# A minibinder along the strand edge of a TPM domain

A tryptophan lies on a helix beside an accessible β-strand in the target, a TPM domain-containing protein from Chitinophagales. Every structure and outcome here was computed, and none was measured in an assay.

Target sequence: MAIPQTFLSSEDRELIVYAIREAEKQSPGEIRVYFERHCKIDPMGRAVQLFDKLKMNATAERSGILIYVAYIDHVFAIIGDEGINAKVPANFWDETKTVMQDFFQKGKFREGLVEGINLSGGQLSKFFTSGKLDKNEISDDIVMGDE

Starting binder, 85 residues: MEERRIRLSNPEMEVEAVLRKDPRYGRYYYFLEPVRVRLPSGHSVNIVAVVRWQPDDGSFDAEYRVMLSDLREFAERFGFELEEL

This is the structural model for those sequences.
Amino acid sequence: MAIPQTFLSSEDRELIVYAIREAEKQSPGEIRVYFERHCKIDPMGRAVQLFDKLKMNATAERSGILIYVAYIDHVFAIIGDEGINAKVPANFWDETKTVMQDFFQKGKFREGLVEGINLSGGQLSKFFTSGKLDKNEISDDIVMGDE
Amino acid sequence: MEERRIRLSNPEMEVEAVLRKDPRYGRYYYFLEPVRVRLPSGHSVNIVAVVRWQPDDGSFDAEYRVMLSDLREFAERFGFELEEL
Repeated sequence: MAIPQTFLSSEDRELIVYAIREAEKQSPGEIRVYFERHCKIDPMGRAVQLFDKLKMNATAERSGILIYVAYIDHVFAIIGDEGINAKVPANFWDETKTVMQDFFQKGKFREGLVEGINLSGGQLSKFFTSGKLDKNEISDDIVMGDE
Repeated sequence: MEERRIRLSNPEMEVEAVLRKDPRYGRYYYFLEPVRVRLPSGHSVNIVAVVRWQPDDGSFDAEYRVMLSDLREFAERFGFELEEL
């Protein structure tokens, strides 16, 4: 069995996907989650490797956002593409980081992901002009990394 | 507060980061976010958070920290050229 057993149920994944899709209605940001047991290399290198592997730089507005979690190794990372980075202030991610950390310390991974995504989605809407909502240009809202 | 600017580079990526010395654990440094990464395409992304958390064991800082010797060993092991700017 390659699917993580106890940390994200199928219901948890549905809630996370819903949160992603609601956040994406409000800005060009395309949020993806990569969730795995162990980070086998440096977490920064792993997150960049996955950003590339998932083709997250393939959005028309350079608007990909990766949330990477290695739950056994207790590490997470967030990567933003140029289209996001250029529009948001330097401290934009501080609250999202703190909220996710607080939940993850308690083993509450679905809660942390949902709250972090909802918070950042609401905050992103403030920095992007209204217009047509972007299409889902990156497949798979959440990827479970165990095979 | 002591800061060091570094570049890690290999054929797949170039990372520019600022490390700040930990005031409590003087052998350790932590990365100032964002950390800029340039890919071979010329494309840049930012690592805007890297957090290592501790489960319910009290006052540990959750930020990702390294000793410089560990960073040098990492660079050697994974084929990065490490330079201080």

That tryptophan was the target's Trp93. The binder's fifth strand ran past it, pairing backbone to backbone with target His74, Phe76, Ile78 and Gly80. Each design was built on the best so far, the baseline, and compared with it. All mutations were in the binder.

## Glu33 to Gly

When Glu33 to Gly was introduced, predicted binding weakened. This loop glutamate had formed a salt bridge with target Lys97, whereas glycine made no lasting contact. Losing the charge pair probably explained the drop.

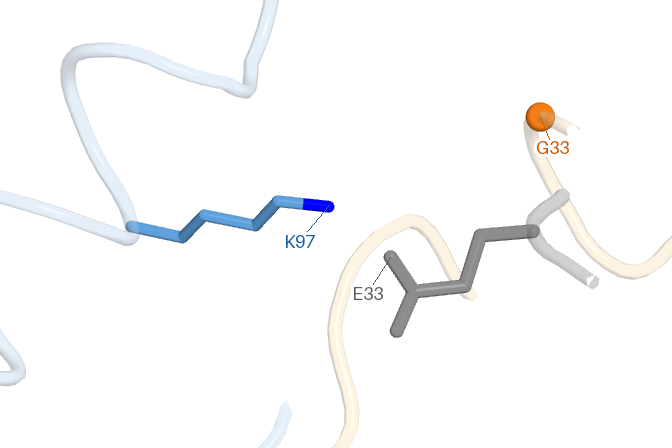
Glu33 to Gly near target Lys97, with the old side chain gray, the new orange and target residues blue. These views use one predicted model apiece and draw its polar contacts as dashes; some don't hold up in repeat predictions, and the text doesn't count them.

## Ile47 to Val, Val48 to Ile, Arg52 to Lys

Introducing Ile47 to Val, Val48 to Ile and Arg52 to Lys lowered predicted affinity. On the pairing strand, the shorter Val47 lost target Val48, while Ile48 added target Gly80. Lys52 gave up arginine's hydrogen bond to the target's Asp73 backbone. Either loss could have mattered.

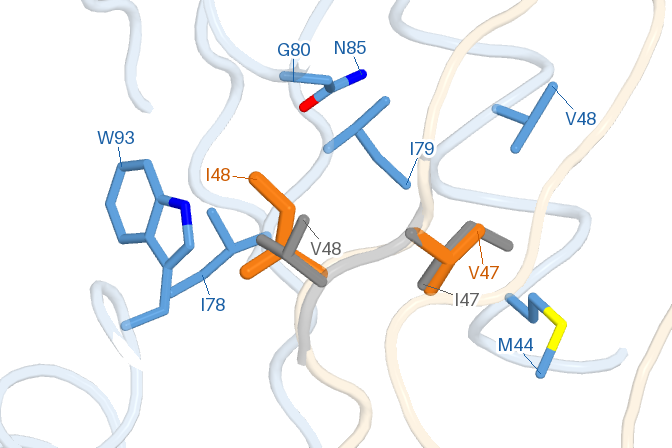
Val48 to Ile and Ile47 to Val, with target Met44, Val48, Ile78, Ile79 and Trp93.

## Ser44 to Lys, Asn46 to Leu, Ala49 to Val

The variant with Ser44 to Lys, Asn46 to Leu and Ala49 to Val performed far worse in prediction, yielding no reliable complex. The original residues had made backbone hydrogen bonds to target Glu82, Gly80 and Ile78, respectively. Larger side chains may have disturbed the pairing, but none could be singled out.

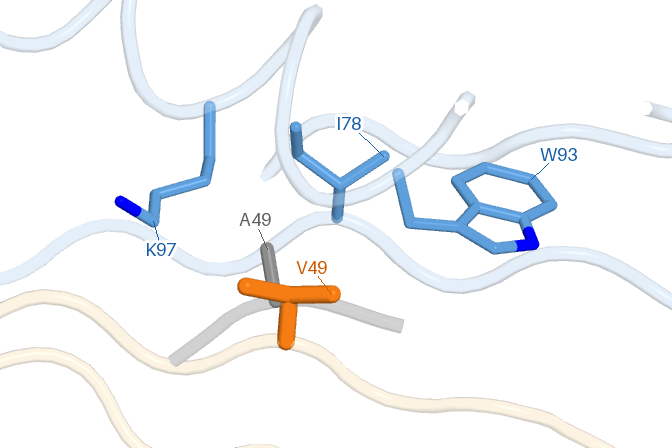
Ala49 to Val, with target Ile78, Trp93 and Lys97.

## Ser44 to Arg, Trp53 to Asn, Asp56 to Thr

Together, Ser44 to Arg, Trp53 to Asn and Asp56 to Thr preserved modelled binding. Trp53 had nestled among target Phe76, Phe104 and Phe109; asparagine only grazed Asp73 and His74. Arg44 bonded through its backbone to target Arg62 and lay against Glu82, while Thr56 stayed clear. New contacts elsewhere may have compensated, though they did not fully explain the tie. The baseline stayed.

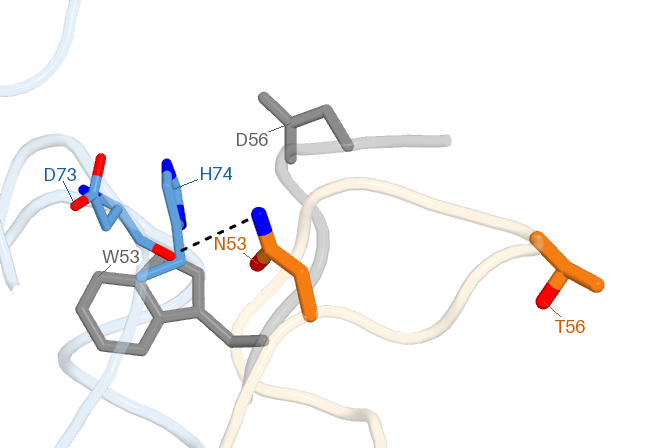
Trp53 to Asn and Asp56 to Thr near target Asp73 and His74, with the old binder laid onto the new pose.

## Ser44 to Asn, Val45 to Trp, Tyr64 to Val

With Ser44 to Asn, Val45 to Trp and Tyr64 to Val, predicted affinity fell sharply and the binder could not be placed dependably. Val45 had fitted against target Phe51, Ile79 and Asp81, where an indole might be too bulky. Valine also could not replace Tyr64's hydrogen bond to target Asp42.

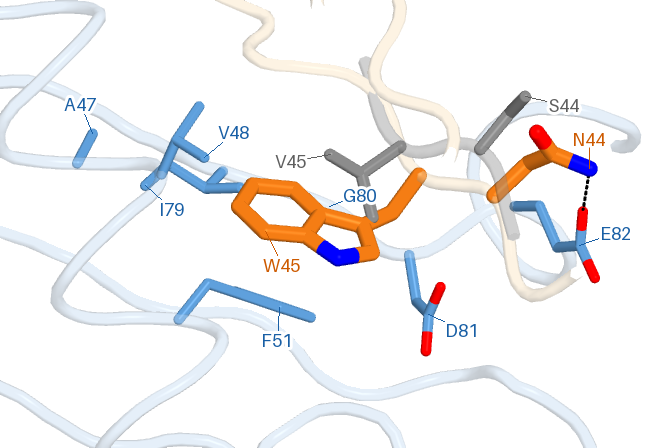
Val45 to Trp and Ser44 to Asn, with target Phe51, Ile79, Asp81 and Glu82.

## Met13 to Trp, Glu33 to Asp, His43 to Gln

Met13 to Trp, Glu33 to Asp and His43 to Gln appeared to have no effect on predicted binding, and were not kept. Trp13 still touched target Val48, and Asp33 retained the Lys97 salt bridge, though near the like-charged target Asp94. Gln43 hydrogen-bonded to target Asn57 instead of Arg62.

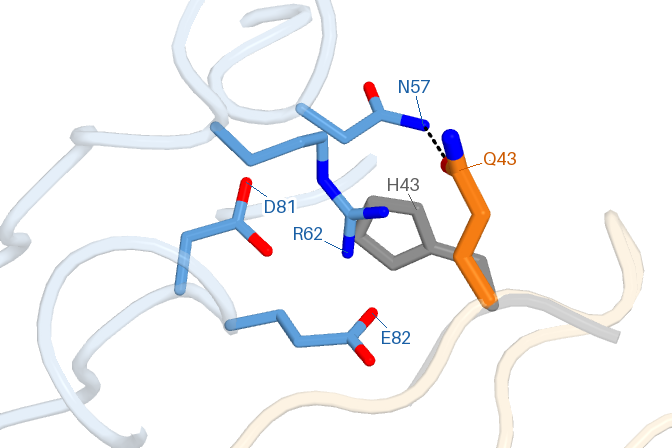
His43 to Gln, with target Asn57, Arg62, Asp81 and Glu82.

## Val50 to Ile, Val51 to Phe, Arg52 to Phe

When Val50 to Ile, Val51 to Phe and Arg52 to Phe were introduced, predicted binding weakened greatly, leaving no credible arrangement. Val50 had touched target Met44, and Val51 had sat against Phe76, Lys97 and Gln101. Adjacent rings may have crowded the strand, and phenylalanine lacked Arg52's hydrogen-bonding group.

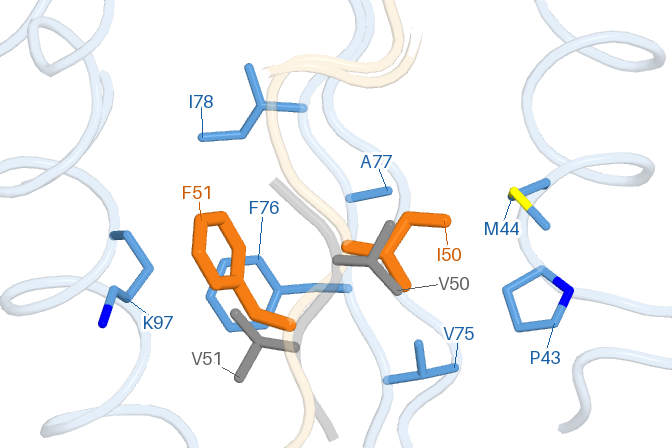
Val51 to Phe and Val50 to Ile, with target Met44, Phe76 and Lys97.

## Asn46 to Gly

Introducing Asn46 to Gly greatly lowered predicted affinity, and the pose became uncertain. Asparagine had paired with target Gly80 and rested against Asn85. Glycine removed the side chain and probably made the strand too flexible to pair well.

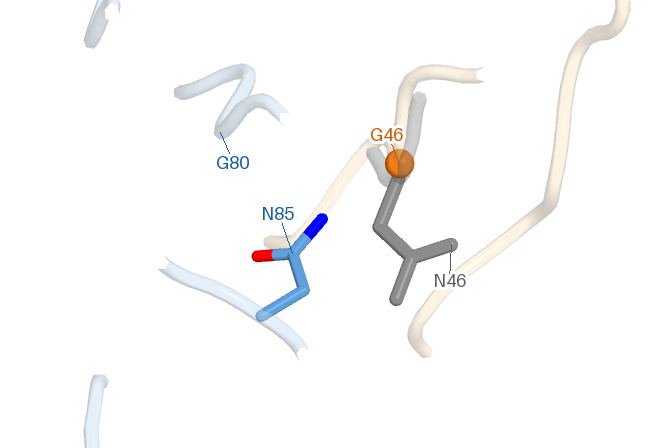
Asn46 to Gly, with target Gly80 and Asn85.

## Gln54 to Arg

The Gln54 to Arg variant was predicted to perform on par with the baseline, which stayed. This loop residue's backbone hydrogen bond to target Gln105 dwindled to a glancing contact, suggesting that the bond contributed little.

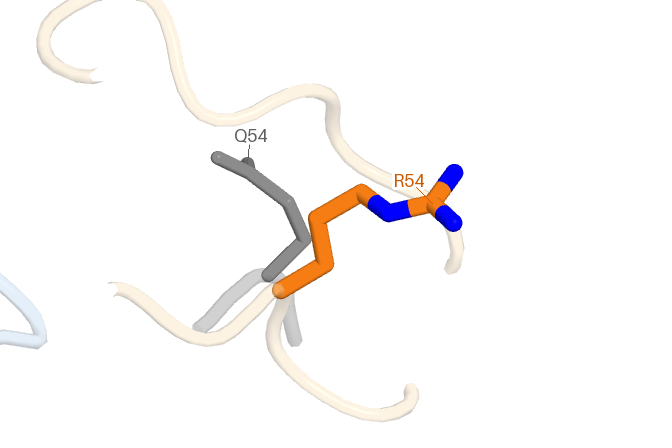
Gln54 to Arg, with no target residue close enough to draw.

## Ile47 to Glu, Val48 to Ile, Ala62 to Pro

Combined, Ile47 to Glu, Val48 to Ile and Ala62 to Pro loosened modelled binding drastically, and no trustworthy pose emerged. Ile47 had lain against target Met44, Val48 and Ile79, a greasy surface ill suited to a carboxylate. That seemed the likeliest cause, although the other mutations were not excluded.

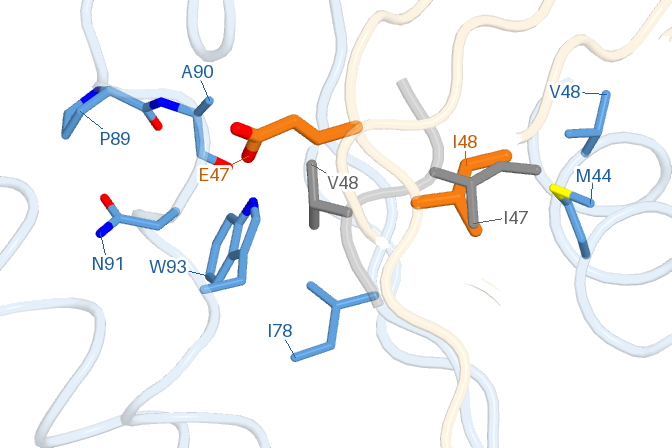
Ile47 to Glu and Val48 to Ile, with target Met44, Val48, Ile78 and Trp93.

## Asn46 to Tyr

With Asn46 to Tyr, predicted affinity rose. Tyrosine kept the pairing with target Gly80 and the Asn85 contact, and also reached Glu82. Its ring probably covered more surface, with a hydroxyl suited to these polar surroundings. This design became the baseline.

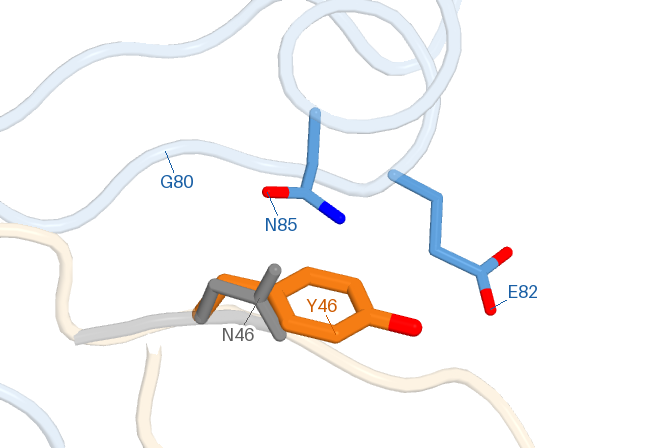
Asn46 to Tyr, with target Gly80, Glu82 and Asn85.

## Ala49 to Leu

Ala49 to Leu appeared to impair predicted binding. Leucine kept the contacts with target Ile78 and Lys97 and added Phe76 and Ala77. However, binder Val50 lost target Met44, and binder Asp56 lost a backbone bond to Gln105. The extra bulk may have nudged the strand aside.

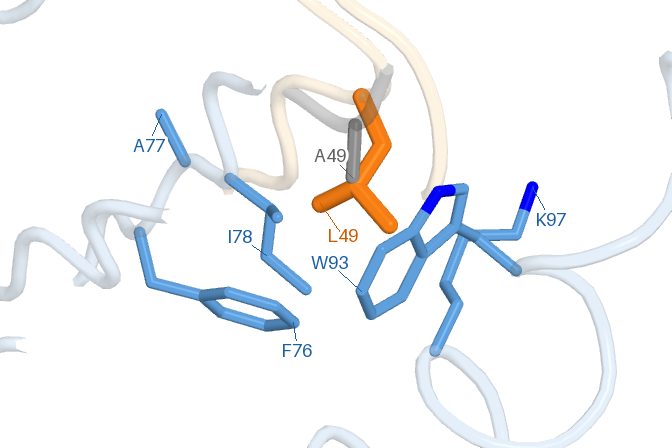
Ala49 to Leu, with target Phe76, Ala77, Ile78, Trp93 and Lys97.

## Trp53 to His

When Trp53 to His was introduced, predicted binding weakened. Histidine still engaged target His74 but lost the aromatic cluster around Phe76, Phe104 and Phe109. That loss probably cost affinity, although the earlier Asn53 design showed it could be tolerated alongside other mutations.

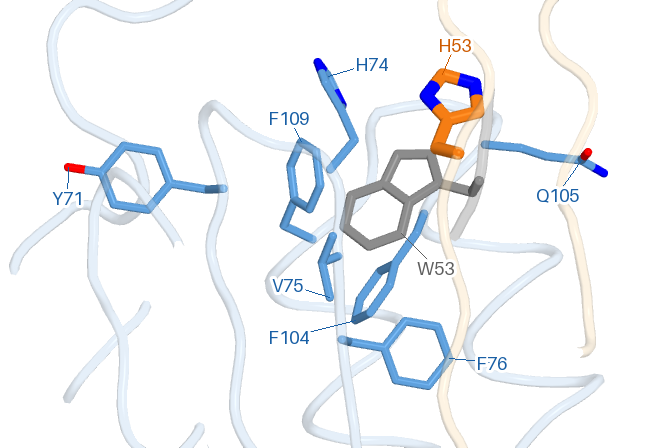
Trp53 to His, with target Tyr71, His74, Phe76, Phe104 and Phe109.

## Val48 to Glu, Gln54 to Asp, Phe74 to Tyr

Introducing Val48 to Glu, Gln54 to Asp and Phe74 to Tyr raised predicted affinity, and all three joined the baseline. Glu48 kept valine's contacts with target Ile78 and Trp93, and helical Tyr74 stayed against Asp42. Asp54 restored a backbone bond to target Gln105, and binder His43 gained a hydrogen bond to Glu82. These modest shifts did not reveal which mutation helped.

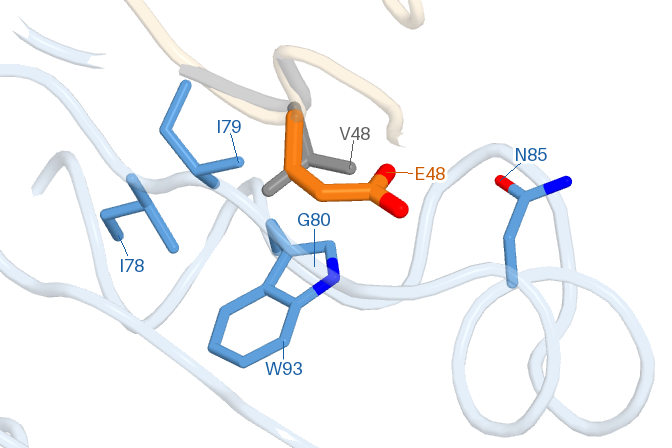
Val48 to Glu, with target Ile78, Gly80, Asn85 and Trp93.

## Val50 to Leu, Phe60 to Tyr, Phe80 to Tyr

The variant with Val50 to Leu, Phe60 to Tyr and Phe80 to Tyr matched the baseline in prediction and was not kept. Leucine touched target Pro43 and Met44 as valine had, and neither loop aromatic engaged the target steadily, before or after.

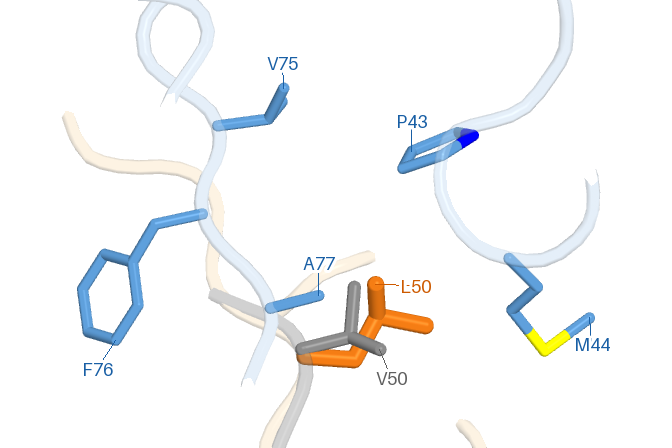
Val50 to Leu, with target Pro43, Met44 and Val75.

## Arg52 to His

Engineered into the baseline, Arg52 to His loosened modelled binding severely. Arginine had by then only brushed target Asp73, His74 and Val75. Histidine settled against Val75 and bonded through its backbone to Gln101, while binder Glu33 lost its Lys97 salt bridge, and His43 and Asp54 lost hydrogen bonds. The whole binder had probably shifted.

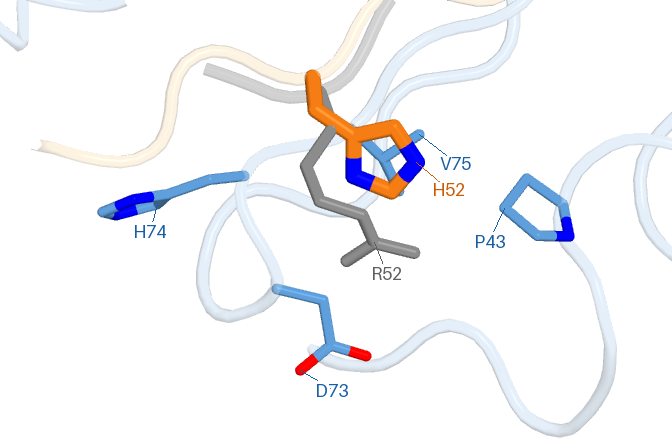
Arg52 to His, with target Pro43, Asp73, His74 and Val75.

## What this target wants

The best design carried Asn46 to Tyr, Val48 to Glu, Gln54 to Asp and Phe74 to Tyr. It was predicted to bind far better than the start, with a confidently modelled interface.

Its sequence: MEERRIRLSNPEMEVEAVLRKDPRYGRYYYFLEPVRVRLPSGHSVYIEAVVRWDPDDGSFDAEYRVMLSDLREYAERFGFELEEL

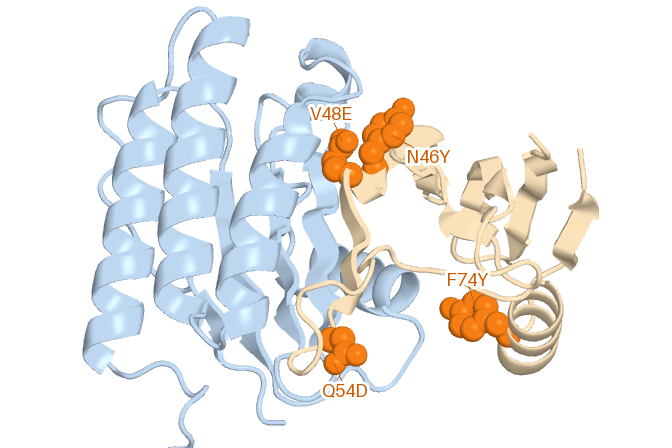
The whole final complex, with the target pale blue, the binder pale orange and side chains differing from the start as orange spheres.

The predictions favored a binder strand paired with the target from His74 to Gly80. Along it, they favored tyrosine at 46 against target Glu82 and Asn85, alanine at 49, arginine at 52 and tryptophan at 53 in the aromatic cluster. An acid at 33 suited target Lys97. Aliphatic residues at 45, 47 and 51 were also preferred, though only combined mutations tested them. Glutamate was accepted at 48, beside target Trp93, and position 54 seemed tolerant.

The predictions disfavored glycine at 33 or 46, leucine at 49, and histidine at 52 or 53. Less certainly, they argued against a charge at 47 and large rings at 45 or 51.